# Substitutions in a minibinder against an archaeal FMN-binding protein

The surface this binder covers consists of largely hydrophobic beta strands, bordered by loops that mix aromatic, polar and charged side chains. It belongs to the target, a pyridoxamine 5'-phosphate oxidase-related FMN-binding protein from Archaea.

Target sequence: MSIDAIAESTAASMSEGQMRELLEAEGVGTLGLPTGDLPYLVPISFGFDGDATLYFVFLLFGAESRKETLVTEAGRGRFLVYRAESMYDWQSVSLTGRITAVEEGEWDELRSAMENAWHPNVFSSAHPTRGVRGYSFEIDEWTGLQQRDVGGN

Starting minibinder, 87 residues: MTEAERQLRRAARNNGGRILVYTPDESRYYTLEEALELLEEEGHIVVEDEGEKYFLNREAAYLITEHEDTATLTNPKRGESMIVLIN

All structures and outcomes here are computed from models of the interface, not measured. Each trial modifies the best design so far, and its substitutions are dropped unless described as kept.

## Trial 1: H to S at position 44, V to W at position 84

In the variant with S44 and W84, predicted binding is weaker than in the starting design. Serine retains the histidine's hydrogen bond to target T129 but loses its packing against G131 and V132. Tryptophan, on the binder's last strand, still touches target L59 and adds W118 and H119. Either substitution could be responsible.

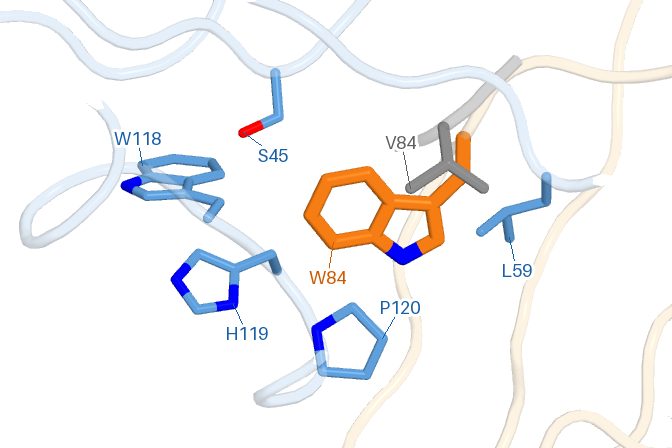
V to W at position 84 near target L59, W118 and H119, with the old side chain gray, the new one orange and target residues blue. Dashes in these pictures mark polar contacts in a single prediction; the description keeps to bonds found in a majority of the models.

## Trial 2: L to F at position 85, N to Y at position 87

Calculations indicate that this pair disfavors complex formation. Binder L85 rests against target V42, I44, F56 and F58, whereas phenylalanine meets V28, P43, I44 and W118 in a shifted pose. Both positions lose their backbone hydrogen bonds to target L59, suggesting that the rings fit the original strand pairing poorly.

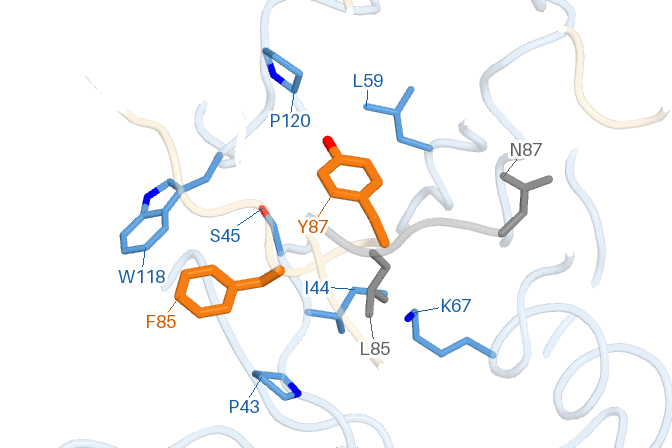
L to F at position 85 and N to Y at position 87 near target I44, L59 and W118, with the old binder laid onto the new pose.

## Trial 3: H to V at position 44, V to F at position 84

If the binder acquires V44 and F84, the complex is expected to be about as stable as before. Valine gives up the hydrogen bond to target T129, while phenylalanine reaches beyond target L59 to V57 and F123. The loss and gain may cancel.

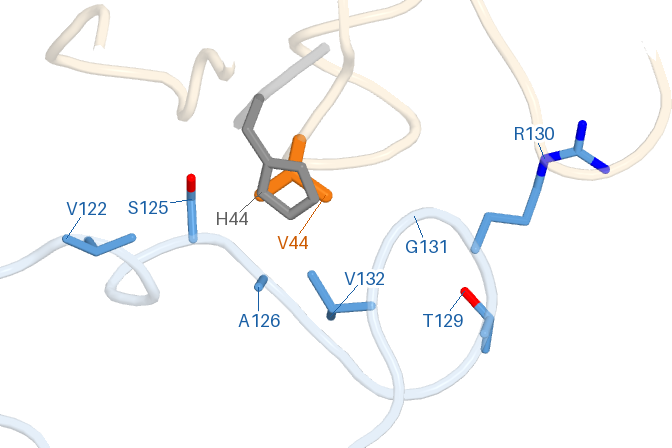
H to V at position 44 near target A126, T129 and G131.

## Trial 4: E to F at position 68, L to M at position 85

The binder with F68 and M85 is a predicted hit comparable to the best design so far. Loop position 68 goes from grazing target K67 to having no lasting contact. Methionine, flexible and nonpolar, preserves leucine's contacts with target V42, I44 and F58 and the backbone pairing, which may explain the tolerance.

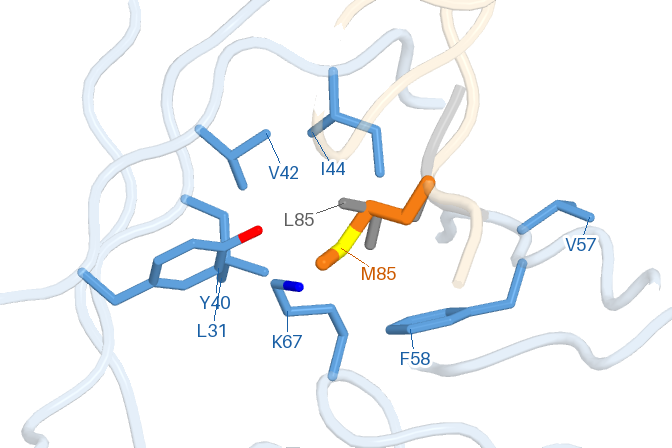
L to M at position 85 near target V42, I44 and F58.

## Trial 5: M to I at position 82

In the I82 variant, predicted binding is stronger than in the best design so far, and the substitution is kept. On the last strand, methionine lies against target W118, H119 and P120; isoleucine instead meets S45, H119, V122 and F123. Its branched side chain favors strands and plausibly fits this partly hydrophobic patch better.

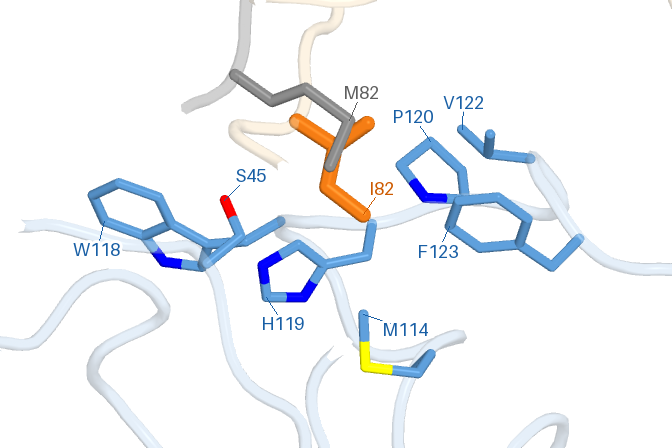
M to I at position 82 near target H119, V122 and F123.

## Trial 6: N to S at position 57

Calculations indicate that S57 is roughly neutral toward complex formation. Asparagine, on the binder's fourth strand, hydrogen bonds to the backbone of target N121 and V122, while serine only brushes V122 and S125. A new bond from binder R58 to target S125 may compensate.

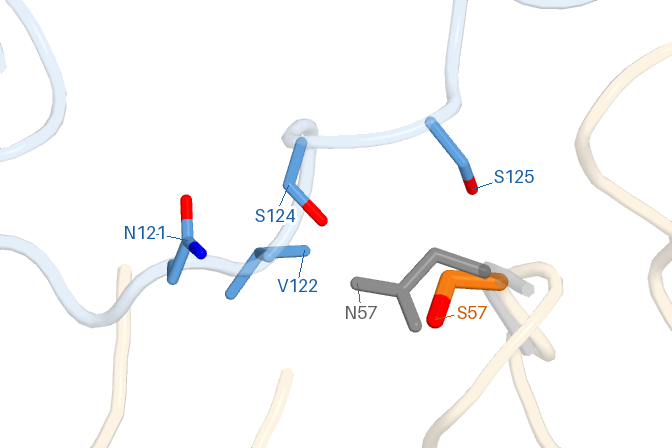
N to S at position 57 near target N121, V122 and S125.

## Trial 7: L to V at position 85

With V85 in the binder, the complex is expected to be far less stable. Valine still touches target V42, I44 and F58, but loses F56 and the backbone bond to V57. Hydrophobicity alone seems insufficient here: the side chain probably needs leucine's reach as well.

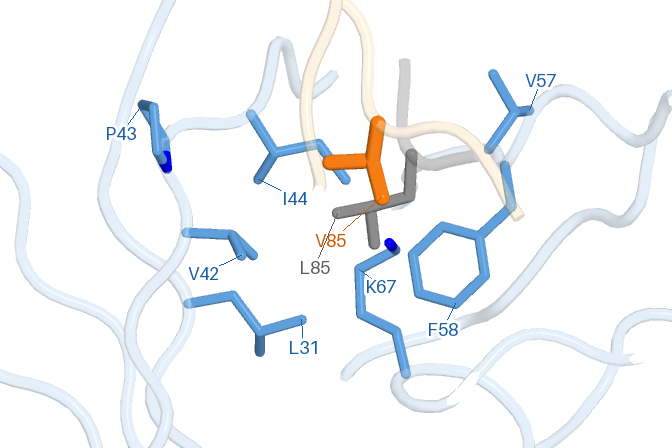
L to V at position 85 near target I44, V57 and F58.

## Trial 8: D to N at position 69, N to V at position 87

The binder with N69 and V87 is predicted to be a much weaker hit than the best design so far. Neutralizing loop residue D69 removes its salt bridge to target K67, though the hydrogen bond to Y40 survives. At the previously loose terminus, valine gains contacts with target F58, L59 and L60. The lost charge is a plausible cause, but it is not tested alone.

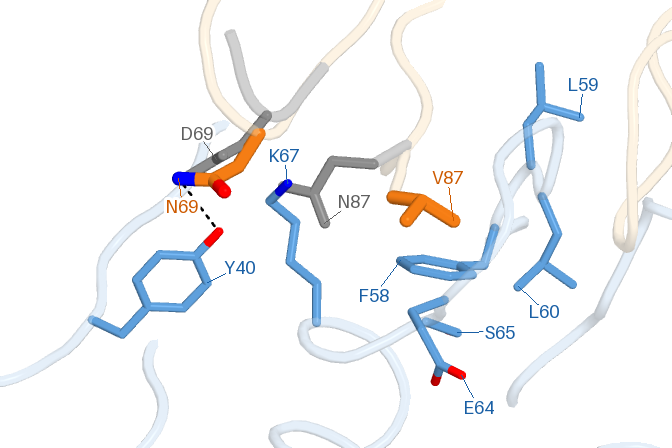
D to N at position 69 and N to V at position 87 near target Y40, F58 and K67.

## Trial 9: I to V at position 64, L to Y at position 73

In the variant with V64 and Y73, computed binding is far weaker. Beforehand, binder strand residues I64 and L73 touch target F61 and L59, respectively. The variant cannot be placed reliably on the target, so crowding by the larger tyrosine remains a guess.

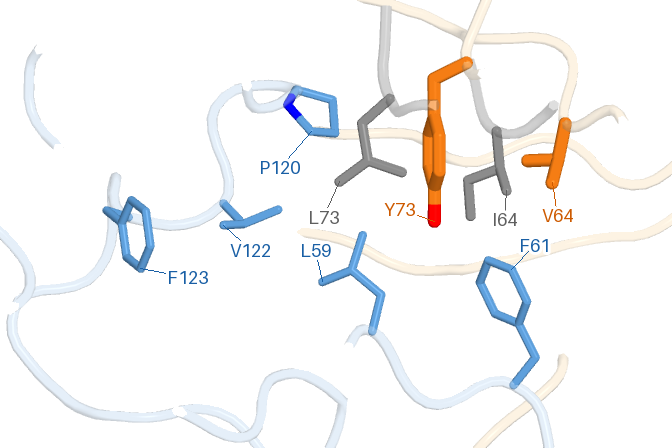
I to V at position 64 and L to Y at position 73 near target L59 and F61.

## Trial 10: L to H at position 73, L to D at position 85

Calculations indicate that H73 and D85 together strongly disfavor complex formation. Both original leucines cover hydrophobic residues on the target's strands, where burying aspartate's charge would probably be costly. No dependable bound arrangement emerges, so the new contacts are unknown.

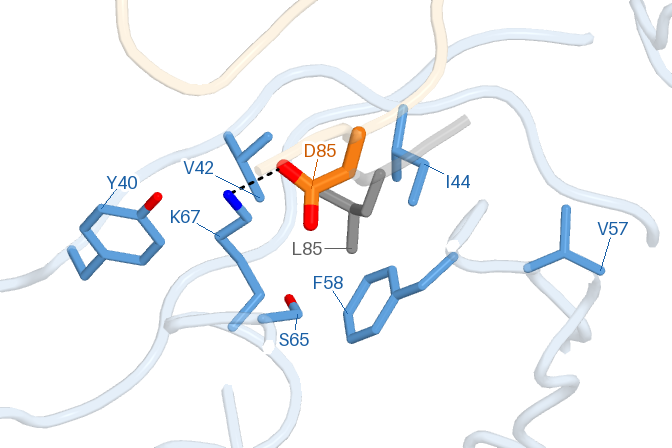
L to D at position 85 near target V42, I44 and F58.

## Trial 11: T to I at position 23, L to N at position 85

If the binder takes on I23 and N85, the modelled complex is less stable. Loop position 23 trades a backbone bond with target G62 for packing against R130. Asparagine loses target F56 and the backbone bond to V57; although close to leucine in size, it is probably too polar for this site.

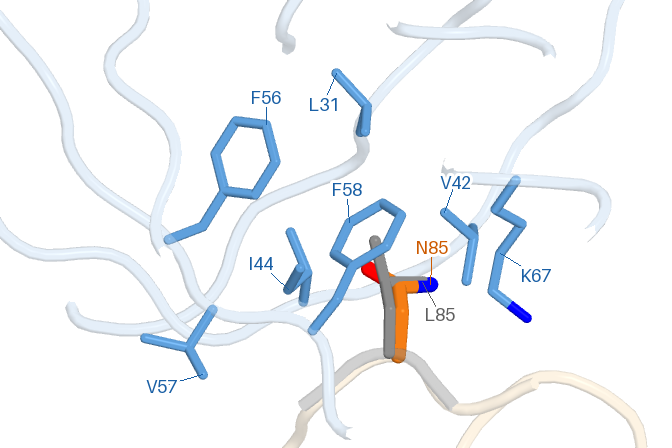
L to N at position 85 near target I44, F56 and F58.

## Trial 12: I to L at position 83

The binder with L83 is a weaker predicted hit than the best design so far. This strand position retains its hydrogen bonds to target S45 and its contact with I44, but exchanges V28 for P43. Since the two side chains are isomers, the location of the branch appears to matter.

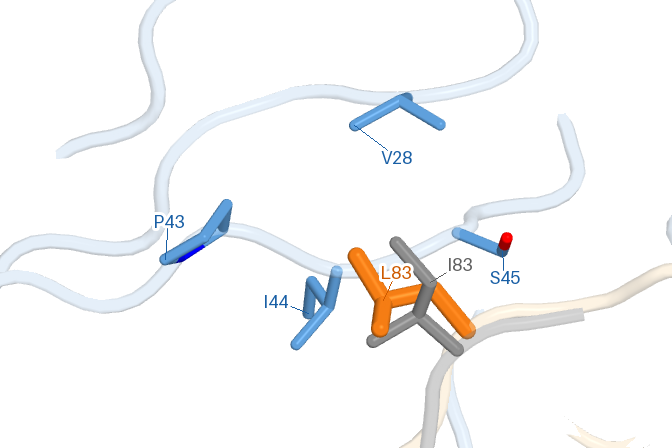
I to L at position 83 near target V28, P43 and I44.

## Trial 13: F to L at position 55, L to E at position 85

In the variant with L55 and E85, predicted binding is weaker. Without its ring, strand position 55 holds target L59 but loses V122 and F123. Glutamate hydrogen bonds to target Y40, yet loses I44, F56 and the backbone bond to V57. Reduced hydrophobic packing at either position could explain the decline.

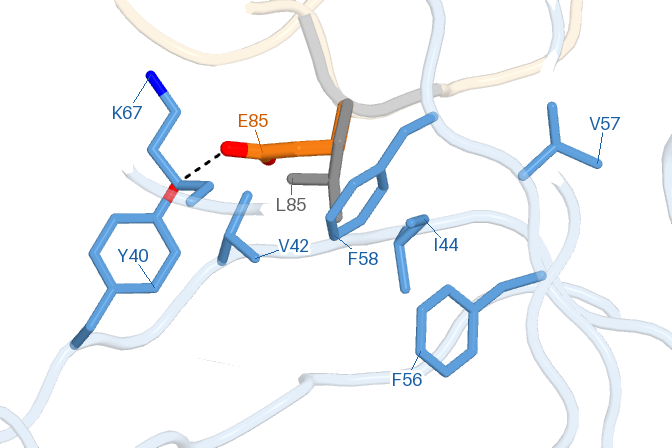
L to E at position 85 near target Y40, F58 and K67.

## Trial 14: I to M at position 83

Calculations indicate that M83 is about neutral toward complex formation. Like leucine, methionine exchanges target V28 for P43 while retaining I44 and S45. Losing V28 therefore cannot by itself explain leucine's result. Methionine's flexibility may help, but these contacts do not distinguish the two.

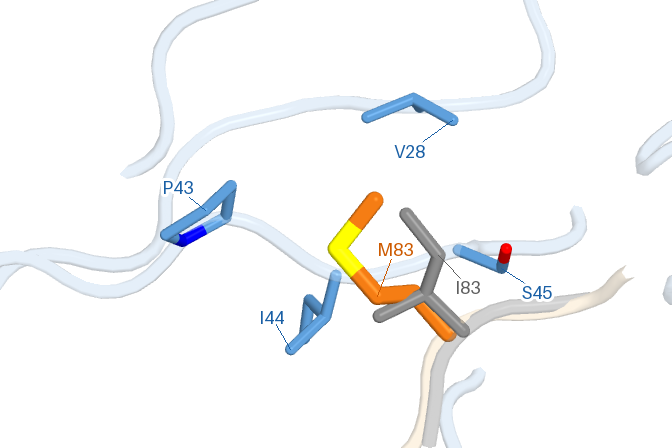
I to M at position 83 near target V28, P43 and I44.

## Trial 15: K to F at position 53, I to Q at position 82

With F53 and Q82, the complex is expected to be far less stable. Lysine, on the fourth strand, lies against target F61, which phenylalanine hardly reaches. Glutamine retains target S45 and H119 but loses V122 and F123. That fits a preference for nonpolar packing at position 82, although both substitutions may contribute.

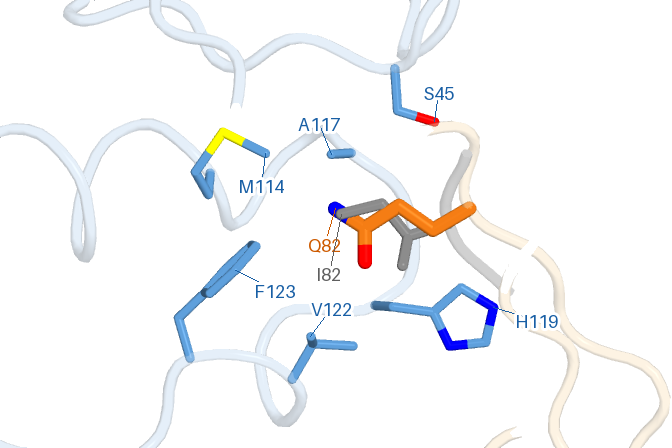
I to Q at position 82 near target H119, V122 and F123.

## Trial 16: R to E at position 28, V to I at position 46

The binder with E28 and I46 is a stronger predicted hit than the best design so far, and both substitutions are kept. Strand position 46 touches target F61 before and after, and the larger isoleucine may cover the ring better. Position 28 makes no persistent contact in either form, though its charge reversal could act indirectly. The contacts leave the cause open.

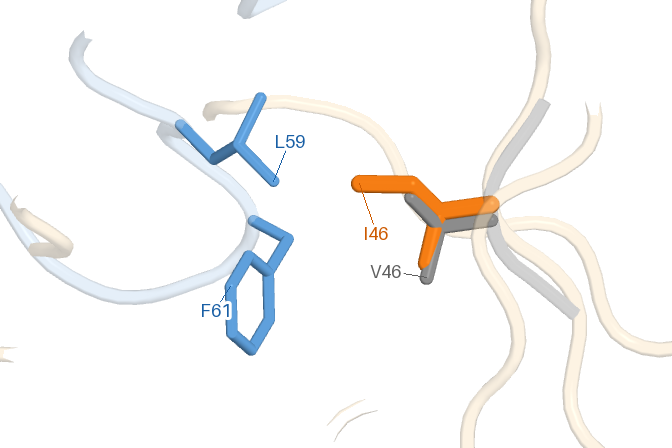
V to I at position 46 near target L59 and F61.

## Trial 17: Y to L at position 22, N to T at position 57

In the variant with L22 and T57, predicted binding is stronger, and both are kept. On the first strand, leucine settles against target F61, which tyrosine only skims. Threonine gives up the bonds to target N121 and V122, as serine does. Elsewhere, binder D25 gains a salt bridge to target R66, and binder E80 a hydrogen bond to target N121. Serine's neutral result hints that leucine drives the gain, without establishing it.

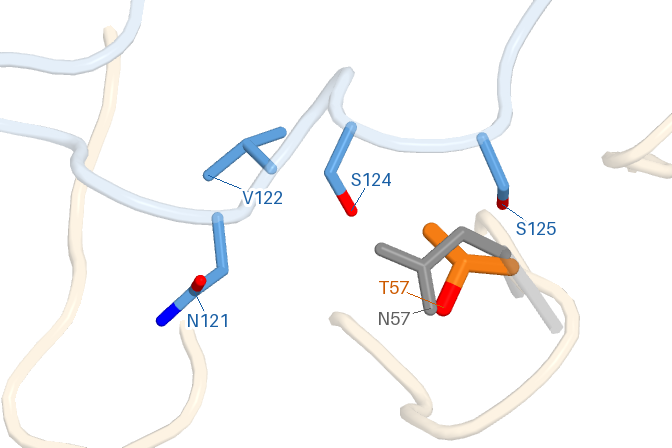
N to T at position 57 near target N121, V122 and S125.

## Trial 18: E to S at position 26, H to N at position 67

Calculations indicate that S26 and N67 together disfavor complex formation. Neither loop position 26 nor strand position 67 consistently touches the target, before or after. Binder E80 loses its hydrogen bonds and packing with target N121, suggesting an indirect effect whose route is unclear.

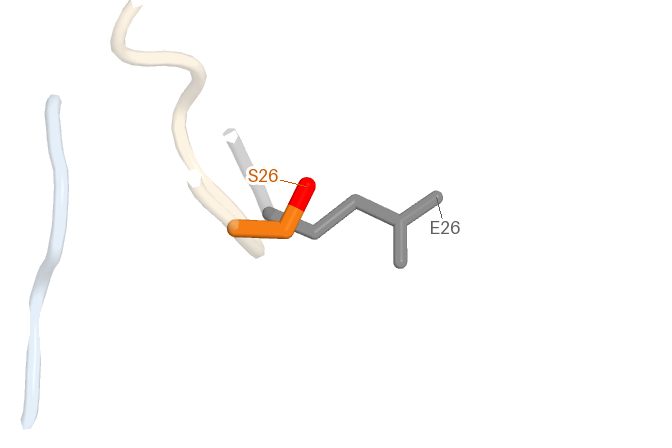
E to S at position 26, with no target residue close enough to be drawn.

## The best design overall

The design from trial 17 is predicted to bind far better than the start. It carries Y to L at position 22, R to E at position 28, V to I at position 46, N to T at position 57 and M to I at position 82.

Final sequence: MTEAERQLRRAARNNGGRILVLTPDESEYYTLEEALELLEEEGHIIVEDEGEKYFLTREAAYLITEHEDTATLTNPKRGESIIVLIN

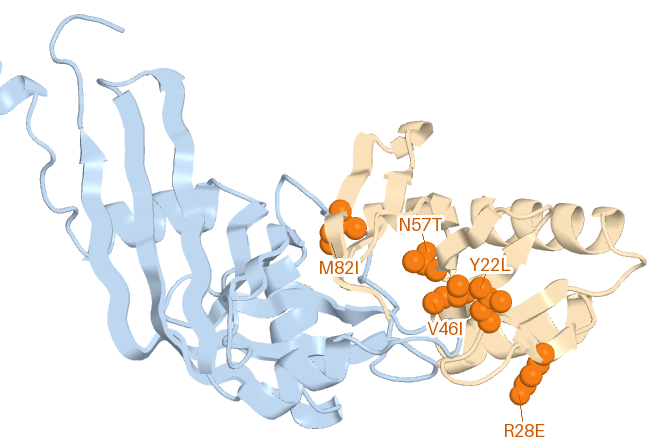
The whole final complex, with the target pale blue, the binder pale orange and side chains that differ from the start as orange spheres.

## What this target wants from a binder

The predictions favor a binder strand, positions 82 to 86, that pairs its backbone with target S45, V57 and L59 and presents closely fitting hydrophobic side chains. Isoleucine suits position 82, isoleucine or methionine suits 83, and leucine suits 85, where methionine also appears tolerated.

Around that strand, the favored design places binder L22, I46 and K53 against target F61, and binder F55 and L73 against target L59. At the rim, binder aspartates 25 and 69 pair with target R66 and K67. Position 57 accepts small polar residues.

The clearest things to avoid are valine at 85 and leucine at 83, each tested alone. Paired substitutions also caution, less decisively, against polar, charged or aromatic residues at 85, glutamine at 82, polar rings at 73 and removing the charge at 69.